Target, the bacterial CRISPR type III-B protein Cmr5: MDAPTFENLDLACARVGKTIAERPSKELENLITSALTVLEEQGIYALFLFLKTRGGSGEGEKVTKKIYKFLQQTPQQAPLLPDNADVFTSLQRMAKDLDKLLLARDLVRQTLVYARYHARVPQNSEVRT

Starting antibody Fv: VH: QVQLVQSGAELKKPGSSVKVSCKASGYTDTYSWINWVKQAPGQGLEWIGRINYNIGNTHYNQDFKDKATLTVDKSTNTAYMELSSLRSEDTAVYYCARDSVVDGEDWGQGTLVTVSS VL: DIQMTQSPSTLSASVGDRVTITCKASENIGSSLSWYQQKPGKAPKLLIYGANDLQTGVPSRFSGSGSGTDFTLTISSLQPDDFATYYCGQDYTQPWTFGQGTKVEVK

Co-folded model of the target and the binder:
């Protein structure tokens, strides 16, 4: 009865969150904090709109691209956004399935939480007590 | 640590077909698309399409829709590209490239397909 | 389809030179721009993604800048290993498209 190795979605969120914050900064931390608020209050479609409208340095577009790519590949056996026609079109198709919508929201929220932690300036871990 | 190893060079006659393989060594990549890219002799890069490694769905460049067919065999961790109705302009090096949100981007070594009349 | 136009097509340079290559997209692609290095007989190697993010293992003398339609790859001090052909590529809208390439050769 041994199923394939259990897919650890929390670990997947942690790994993607780290890549979103590969170049940590206060600007990125603030963007992610705002993005989490938008996700919480308005949902995943609004989140992508919010990130798209954050021009300038391109951080919103980079975060968008990482999240979209993550949802195109996760979960392994049933990716939430398996096409690439346009992110908003893909989101609209996914939104027809409430379970998928809720899972996508949870995955994105958790990924952004991890990304926010990584957006801080790294601290020397050997100093911990 | 994933390497993509492609099948060897092919010499083909016009009108025939060829199937190029792209095998991931190391381990199963569960978070990636496999892209295929053409580079004709002395030319730049042209995207053919991509396939989701896990579920096998495909996206094609319209210019290659009737030329290339992309498949995967998950049991052997191998992606395939079949080129049909070969013509001299299909002579090129063909690359596979893995695109993963976590592991970045890796390229195979390329497969030369030569179509001679 | 989004057209990617590189300048120059060929560039002669000496070791130690600052090298700048430009890439222009026919429409706004945000920061969805990658830079690749290719040597004869080898696969392309990703250098820069997201317009300005350095791929792991790529020397810090490589940098990227730009957004929207105009992008630049800079090599701050050219090394012997850097003589190669460079391509920009966009993955904003399918089909993914590449510039025609810039050959950096010994002066």
């Amino acid at each position: 009865m041994d199923a394939p190795t259990f897919e650890n979605l929390d670990l997947a969120c942690a790994r993607v969150g780290k890549t979103i914050a590969e170049r940590p900064s206060k600007e990125l931390e603030n963007l992610i904090t705002s993005a989490l608020t938008v996700l919480e209050e308005q949902g995943i479609y609004a989140l992508f709109l919010f990130l798209k409208t954050r021009g300038g340095s391109g951080e919103g577009e980079k975060v968008t691209k990482k999240i979209y790519k993550f949802l195109q590949q996760t979960p392994q056996q049933a990716p939430l956004l398996p096409d690439n026609a346009d992110v908003f079109t893909s989101l609209q198709r996914m939104a027809k399935d409430l379970d998928k919508l809720l899972l996508a929201r949870d995955l994105v929220r958790q990924t952004l939480v991890y990304a926010r932690y990584h957006a801080r300036v790294p601290q020397n871990s050997e100093v911990r007590t | 640590q994933v390497q993509l190893v492609q099948s060897g060079a092919e010499l083909k006659k016009p009108g025939s077909s060829v199937k190029v393989s792209c095998k991931a060594s190391g381990y199963t990549d569960t978070y990636s698309w496999i892209n295929w890219v053409k580079q004709a002799p002395g030319q730049g890069l042209e995207w053919i399409g991509r396939i989701n490694y896990n579920i096998g769905n495909t996206h094609y460049n319209q210019d290659f829709k009737d030329k290339a067919t992309l498949t995967v065999d998950k049991s052997t961790n191998t992606a395939y590209m079949e080129l049909s109705s070969l013509r001299s302009e299909d002579t090129a090096v063909y690359y596979c490239a893995r695109d993963s949100v976590v592991d970045g981007e890796d390229w195979g070594q390329g497969t030369l397909v030569t179509v001679s009349s | 389809d989004i057209q990617m136009t590189q300048s120059p097509s060929t560039l002669s340079a000496s070791v130690g030179d600052r090298v700048t290559i430009t890439c222009k997209a026919s429409e706004n692609i945000g920061s969805s721009l990658s830079w690749y290095q290719q040597k004869p007989g080898k696969a392309p190697k990703l250098l820069i993604y997201g317009a300005n993010d350095l791929q792991t293992g790529v020397p810090s003398r490589f940098s990227g800048s730009g957004s929207g339609t105009d992008f630049t790859l800079t090599i701050s001090s050219l090394q012997p290993d850097d003589f190669a052909t460079y391509y920009c590529g966009q993955d904003y809208t399918q089909p993914w498209t590449f510039g025609q390439g810039t050959k950096v050769e010994v002066k």

The site was a largely helical face of Cmr5 with adjoining loops. The heavy chain (HC) met a nonpolar patch at the target's Val16 and Phe70, along with Lys69, Gln73 and Gln76. The light chain (LC) faced a charged region containing the target's Glu22, Arg23, Glu61, Lys62 and Lys65.

Antibody residues are marked HC or LC and numbered sequentially along each chain; unmarked residues belong to the target. All structures and binding effects here were predicted by computation, and none was measured. Each trial was built on and compared with the best design so far, the incumbent.

The first trial, HC N54Q + S100D, was strongly disfavored by the calculation. HC Asn54 had rested against Gln76, while HC Ser100 only grazed Lys69 and Gln73. One mutation lengthened an amide and the other added a negative charge beside HC Asp99. The variant could not be placed reliably on the target, so neither could be singled out.

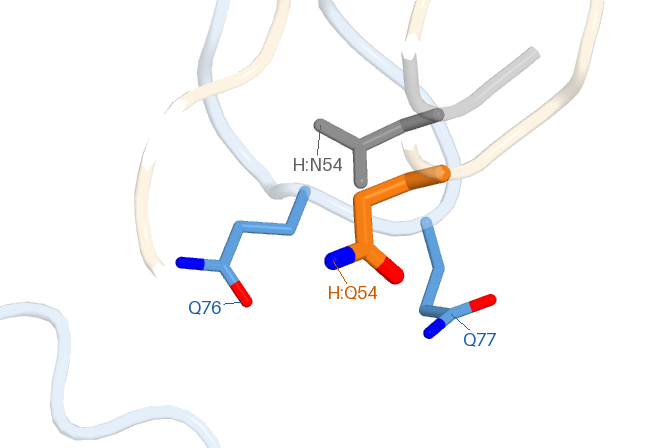
HC N54Q is shown near the target's Gln76 and Gln77, with the old side chain gray, the new one orange and target residues blue. In every panel, a dashed line is a polar contact in that particular model; some don't hold up in repeat predictions, and the text doesn't count them.

LC N52P + L54S was predicted to diminish binding sharply, and its position on the target was uncertain. LC Asn52 had hydrogen-bonded to Arg23 and Lys62, reaching Arg23 through its backbone as well, whereas LC Leu54 had no persistent contact. Proline has neither a polar side chain nor a backbone NH, which made it the likelier cause, though the pair was not separated.

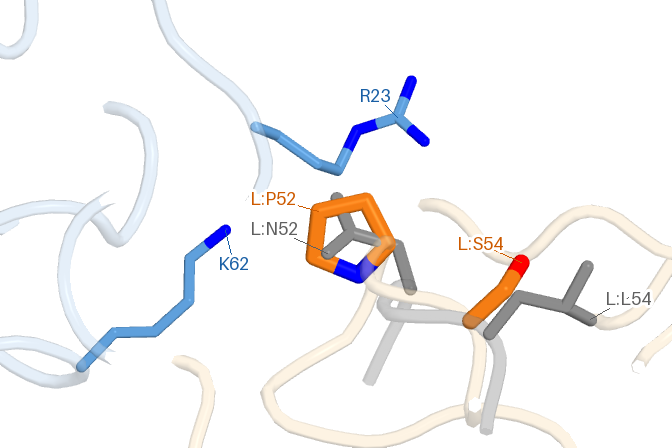
LC N52P + L54S is shown with the target's Arg23 and Lys62.

With LC T56I + D91S, the modelled interaction got much weaker. LC Thr56 had merely brushed Glu22, but LC Asp91 had held Lys65 through a salt bridge and a backbone hydrogen bond. Serine cannot supply that negative charge. This was a plausible explanation, although the variant gave no trustworthy complex in which to check it.

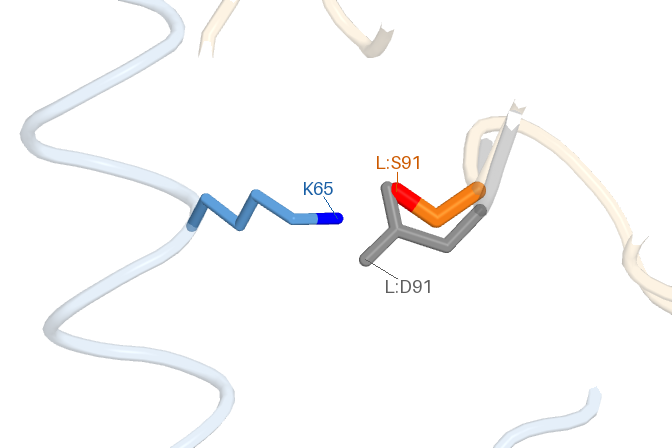
LC D91S is shown by the target's Lys65, with the variant laid onto the earlier design's pose.

LC N52R on its own underperformed in silico by a wide margin. A compact, neutral amide that bonded to Arg23 and Lys62 gave way to a long, positively charged side chain. Repulsion and crowding were both reasonable suspects, but no dependable binding geometry emerged to distinguish them.

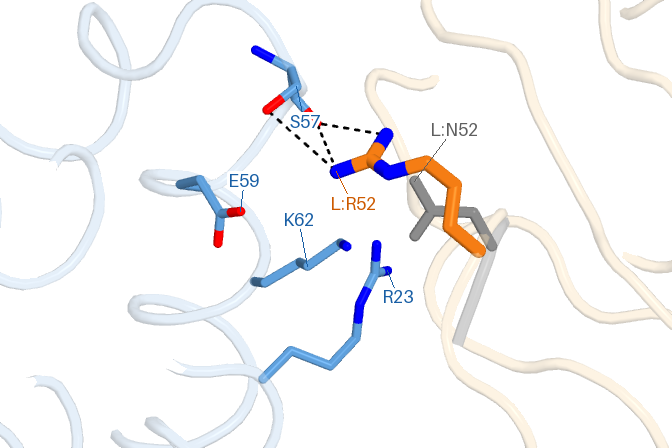
LC N52R is shown among the target's Arg23, Ser57, Glu59 and Lys62.

HC W33F was favored by the calculation and became the incumbent. The tryptophan in CDR-H1 had made only glancing contact with Gln72, Gln73 and Pro82, whereas phenylalanine packed against both glutamines. HC Asn52 also gained a hydrogen bond to the Gln72 backbone, and the backbone of HC Val101 gained one to Gln73. The smaller ring apparently let the surrounding loops settle against this helix, a reminder that more bulk need not mean more contact.

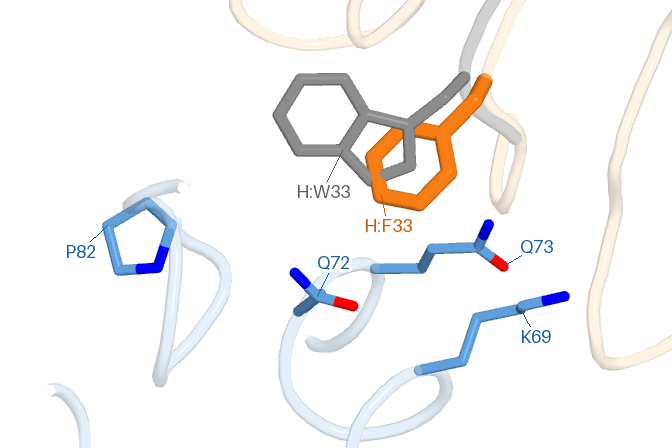
HC W33F is shown with the target's Lys69, Gln72, Gln73 and Pro82.

The modelled interaction got weaker with HC S32T + V101D. HC Val101 in CDR-H3 had nestled against Val16, Lys69, Phe70 and Gln73. Aspartate gave up that packing, and its backbone bonded to Thr19 instead of Gln73. HC Thr32 made a backbone hydrogen bond to Gln73, which the serine had only skimmed, while HC Asp99 lost its own bond there and its packing on Lys69. Putting a charge on a nonpolar patch probably outweighed the gains.

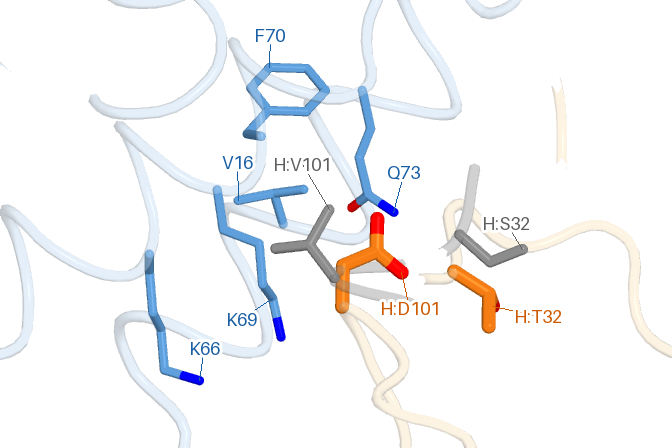
HC S32T + V101D is shown with the target's Val16, Lys66, Lys69, Phe70 and Gln73.

LC S31Y + D53S was predicted to boost binding, and both mutations joined HC W33F in the incumbent. LC Tyr31 kept the serine's backbone hydrogen bond to Glu61 and reached further, lying against Ser57 and Gly58 and bonding to the Gly56 backbone. A glycine-rich loop leaves its backbone exposed, which suits a flat ring with a hydroxyl tip.

LC Ser53 traded the aspartate's salt bridges with Arg23 and Lys62 for a hydrogen bond to Lys62, and LC Asn52 gained a bond to the Ser57 backbone. Gln73 now bonded to the backbone of HC Ser32 instead of HC Asp99 and HC Val101. The tyrosine's added contacts offered a likely explanation, but neither mutation was tested alone.

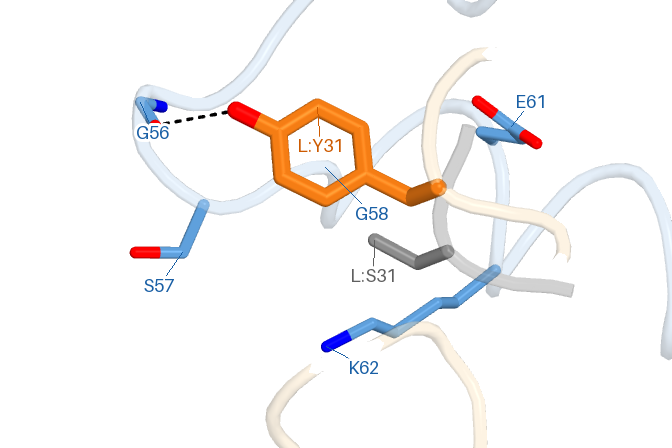
LC S31Y is shown beside the target's Gly56, Ser57, Gly58, Glu61 and Lys62.

HC S32V + F33G underperformed in silico. HC Val32 packed against Gln72 and Gln73 in place of the serine's backbone bond, but HC Gly33 retained none of the ring's contacts. The hydrogen bonds from HC Thr30 to Gln76 and from HC Asn52 to Gln72 also disappeared, as did the packing of HC Tyr31 on Thr74. The ring may therefore have been supporting its neighbors too.

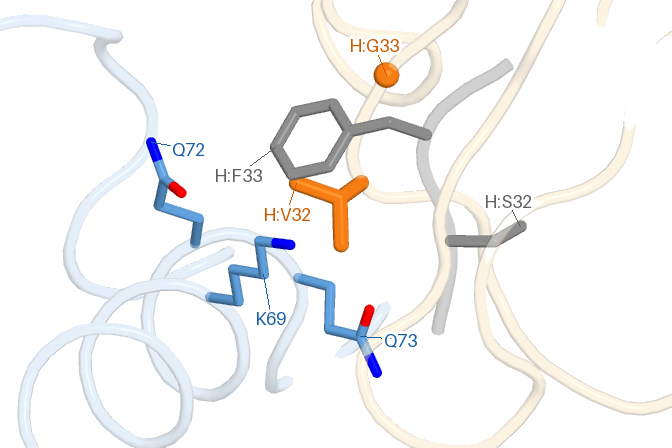
HC S32V + F33G is shown with the target's Lys69, Gln72 and Gln73.

HC S32W left predicted binding essentially unchanged, so the incumbent stayed. Like serine, tryptophan bonded to Gln73 through its backbone, and the large ring added no contact of its own. Nearby, HC Val101 exchanged packing on Lys66 for a backbone hydrogen bond. The side chain at HC position 32 seemed to matter little.

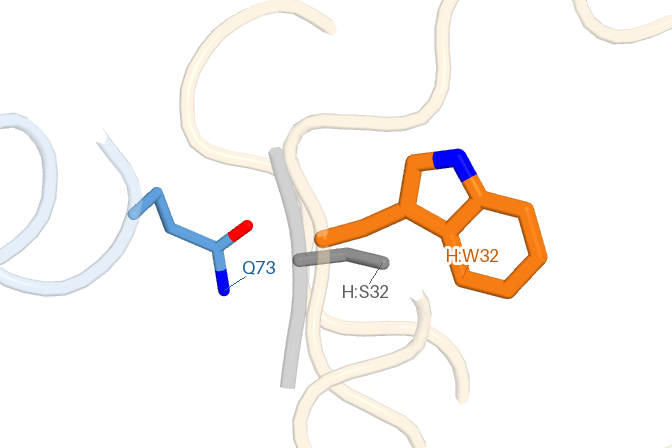
HC S32W is shown next to the target's Gln73.

The calculation strongly disfavored HC D99G + LC Y31R and could not settle on a reliable complex. HC Asp99 had packed against Lys69 and formed a salt bridge with it, while LC Tyr31 had covered the loop from Gly56 to Gly58. Glycine removed the charge and could have loosened CDR-H3, and arginine replaced a rigid ring with a flexible, charged chain. Either loss might have been enough.

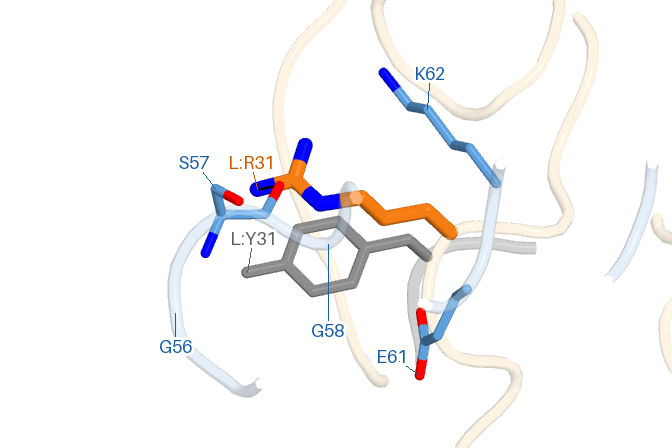
LC Y31R is shown with the target's Gly56, Ser57, Gly58, Glu61 and Lys62.

LC L54A performed about as well as the incumbent in silico and was not kept. By this stage the backbone of LC Leu54 bonded to Arg23, whereas alanine made only faint contact. That bond and the leucine side chain appeared dispensable, adding to the suspicion that proline had caused the earlier drop with LC N52P + L54S.

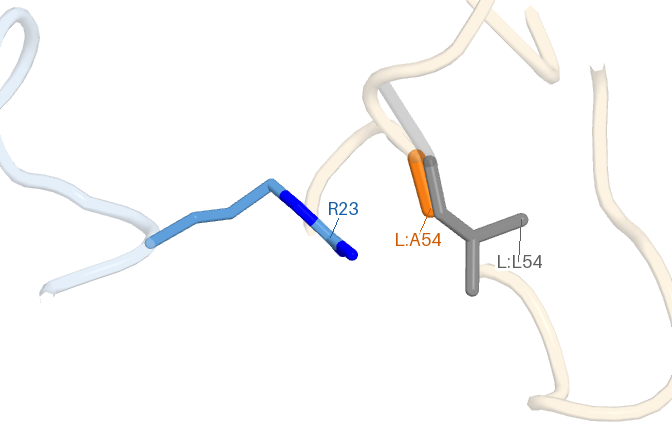
LC L54A is shown near the target's Arg23.

HC S32R + I55L was predicted to diminish binding. HC Arg32 lost the backbone bond to Gln73 and scarcely reached that residue. HC Ile55 had lain against both Pro79 and Pro82, but leucine, which branches further from the backbone, kept only Pro79. A salt bridge between HC Asp29 and Arg15 was also lost. A poorer fit to the prolines may have contributed, although arginine's share remained unknown.

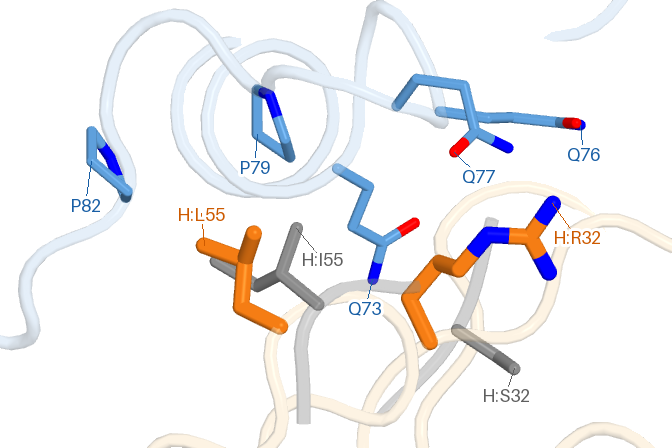
HC S32R + I55L is shown with the target's Gln73, Gln76, Gln77, Pro79 and Pro82.

HC N52Q made no appreciable difference to the modelled interaction, and the asparagine was retained. Glutamine preserved the hydrogen bond to the Gln72 backbone, though HC Tyr31 stopped packing against Glu7. An amide of either length could apparently do this job.

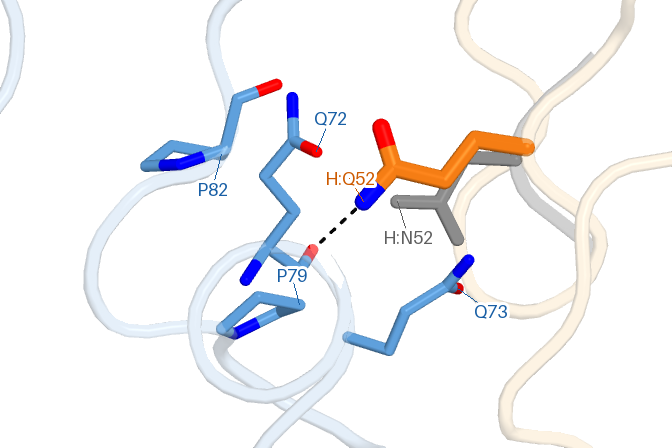
HC N52Q is shown with the target's Gln72, Gln73, Pro79 and Pro82.

LC G30Y + Y31S fell far behind the incumbent in silico. In effect, it moved the tyrosine back by one position. LC Tyr30 packed against Glu61, which glycine had only grazed, but LC Ser31 lost the contacts with Gly56, Ser57 and Gly58 and the bond to Glu61. The salt bridge from HC Asp29 to Arg15 also went. The ring's exact placement seemed important, although replacing a flexible glycine could have carried its own cost.

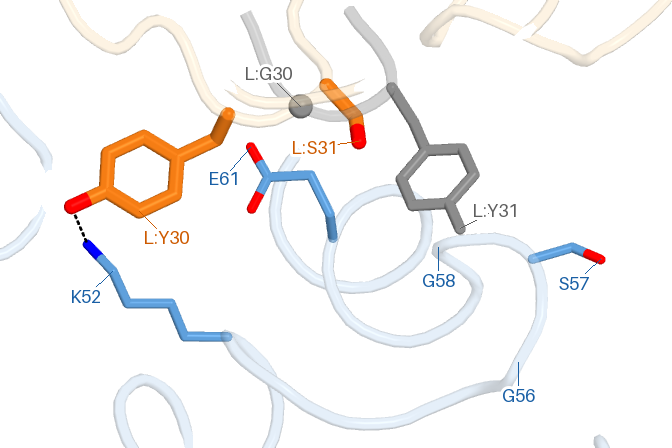
LC G30Y + Y31S is shown with the target's Lys52, Gly56, Ser57, Gly58 and Glu61.

HC S32Y was neutral in the calculation and was not adopted. Tyrosine lost the backbone bond to Gln73 and made only marginal contact there. Together with the tryptophan result, this suggested that neither the bond nor a small side chain was essential, and that the losses in paired trials involving this position may have come from the partner mutations.

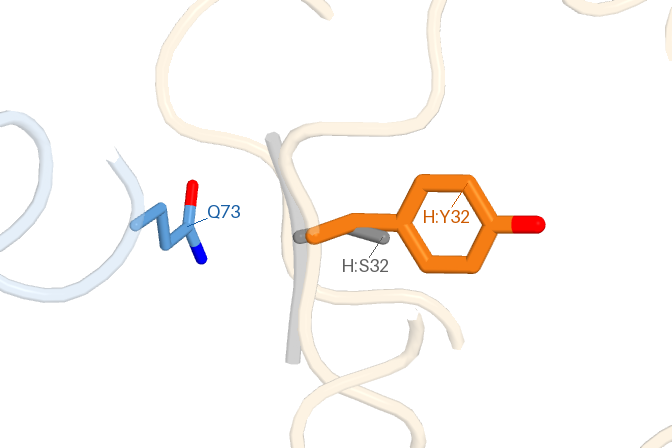
HC S32Y is shown beside the target's Gln73.

With LC N52I, the modelled interaction weakened. LC Asn52 had hydrogen-bonded to Lys62 and the Ser57 backbone, while isoleucine, similar in size but nonpolar, only brushed them. The backbone bonding to Gln73 shifted from HC Ser32 to HC Asp99 and HC Val101 without making up the loss. Taken with the proline and arginine variants, this pointed to a need for a compact, neutral hydrogen-bonding group.

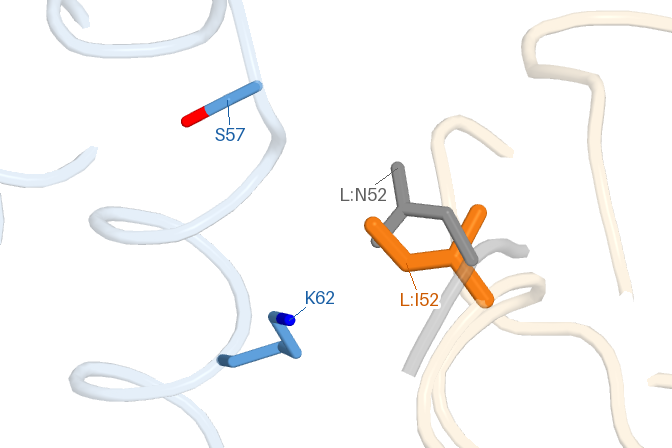
LC N52I is shown with the target's Ser57 and Lys62.

The best design overall carried HC W33F and LC S31Y + D53S. It was predicted to bind far better than the starting antibody, and its interface was modelled with confidence.

Final antibody Fv: VH: QVQLVQSGAELKKPGSSVKVSCKASGYTDTYSFINWVKQAPGQGLEWIGRINYNIGNTHYNQDFKDKATLTVDKSTNTAYMELSSLRSEDTAVYYCARDSVVDGEDWGQGTLVTVSS VL: DIQMTQSPSTLSASVGDRVTITCKASENIGYSLSWYQQKPGKAPKLLIYGANSLQTGVPSRFSGSGSGTDFTLTISSLQPDDFATYYCGQDYTQPWTFGQGTKVEVK

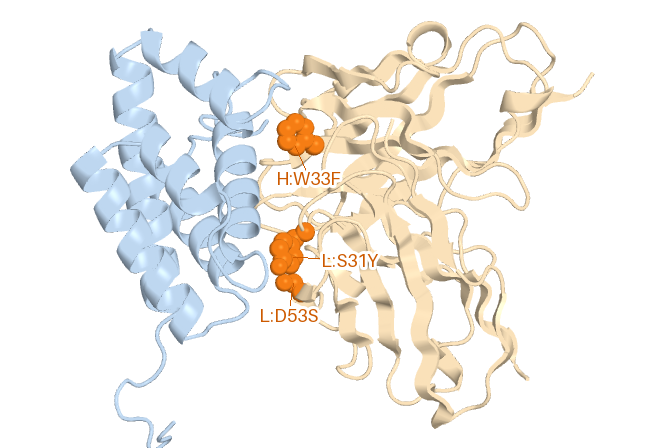
The whole final complex is shown with Cmr5 pale blue, the antibody pale orange and side chains that differ from the start as orange spheres.

For this face of Cmr5, the predictions favored a medium-sized aromatic ring at HC position 33 against Gln72 and Gln73, and asparagine at LC position 52 between Ser57 and Lys62. Those preferences rested on single mutations. Paired mutations gave less direct support for tyrosine at LC position 31 along the glycine-rich loop, valine at HC position 101 on the nonpolar patch around Val16, and isoleucine at HC position 55 against Pro79 and Pro82. They likewise suggested keeping HC Asp99 and LC Asp91 opposite Lys69 and Lys65, although the salt bridges at LC position 53 could be given up when LC Tyr31 came in.

HC position 32, LC position 54 and the amide length at HC position 52 offered latitude but no predicted gain. The calculations argued against positive or nonpolar side chains at LC position 52 and, more tentatively, against placing a charge on the nonpolar patch or stripping away either of the rings at HC position 33 and LC position 31.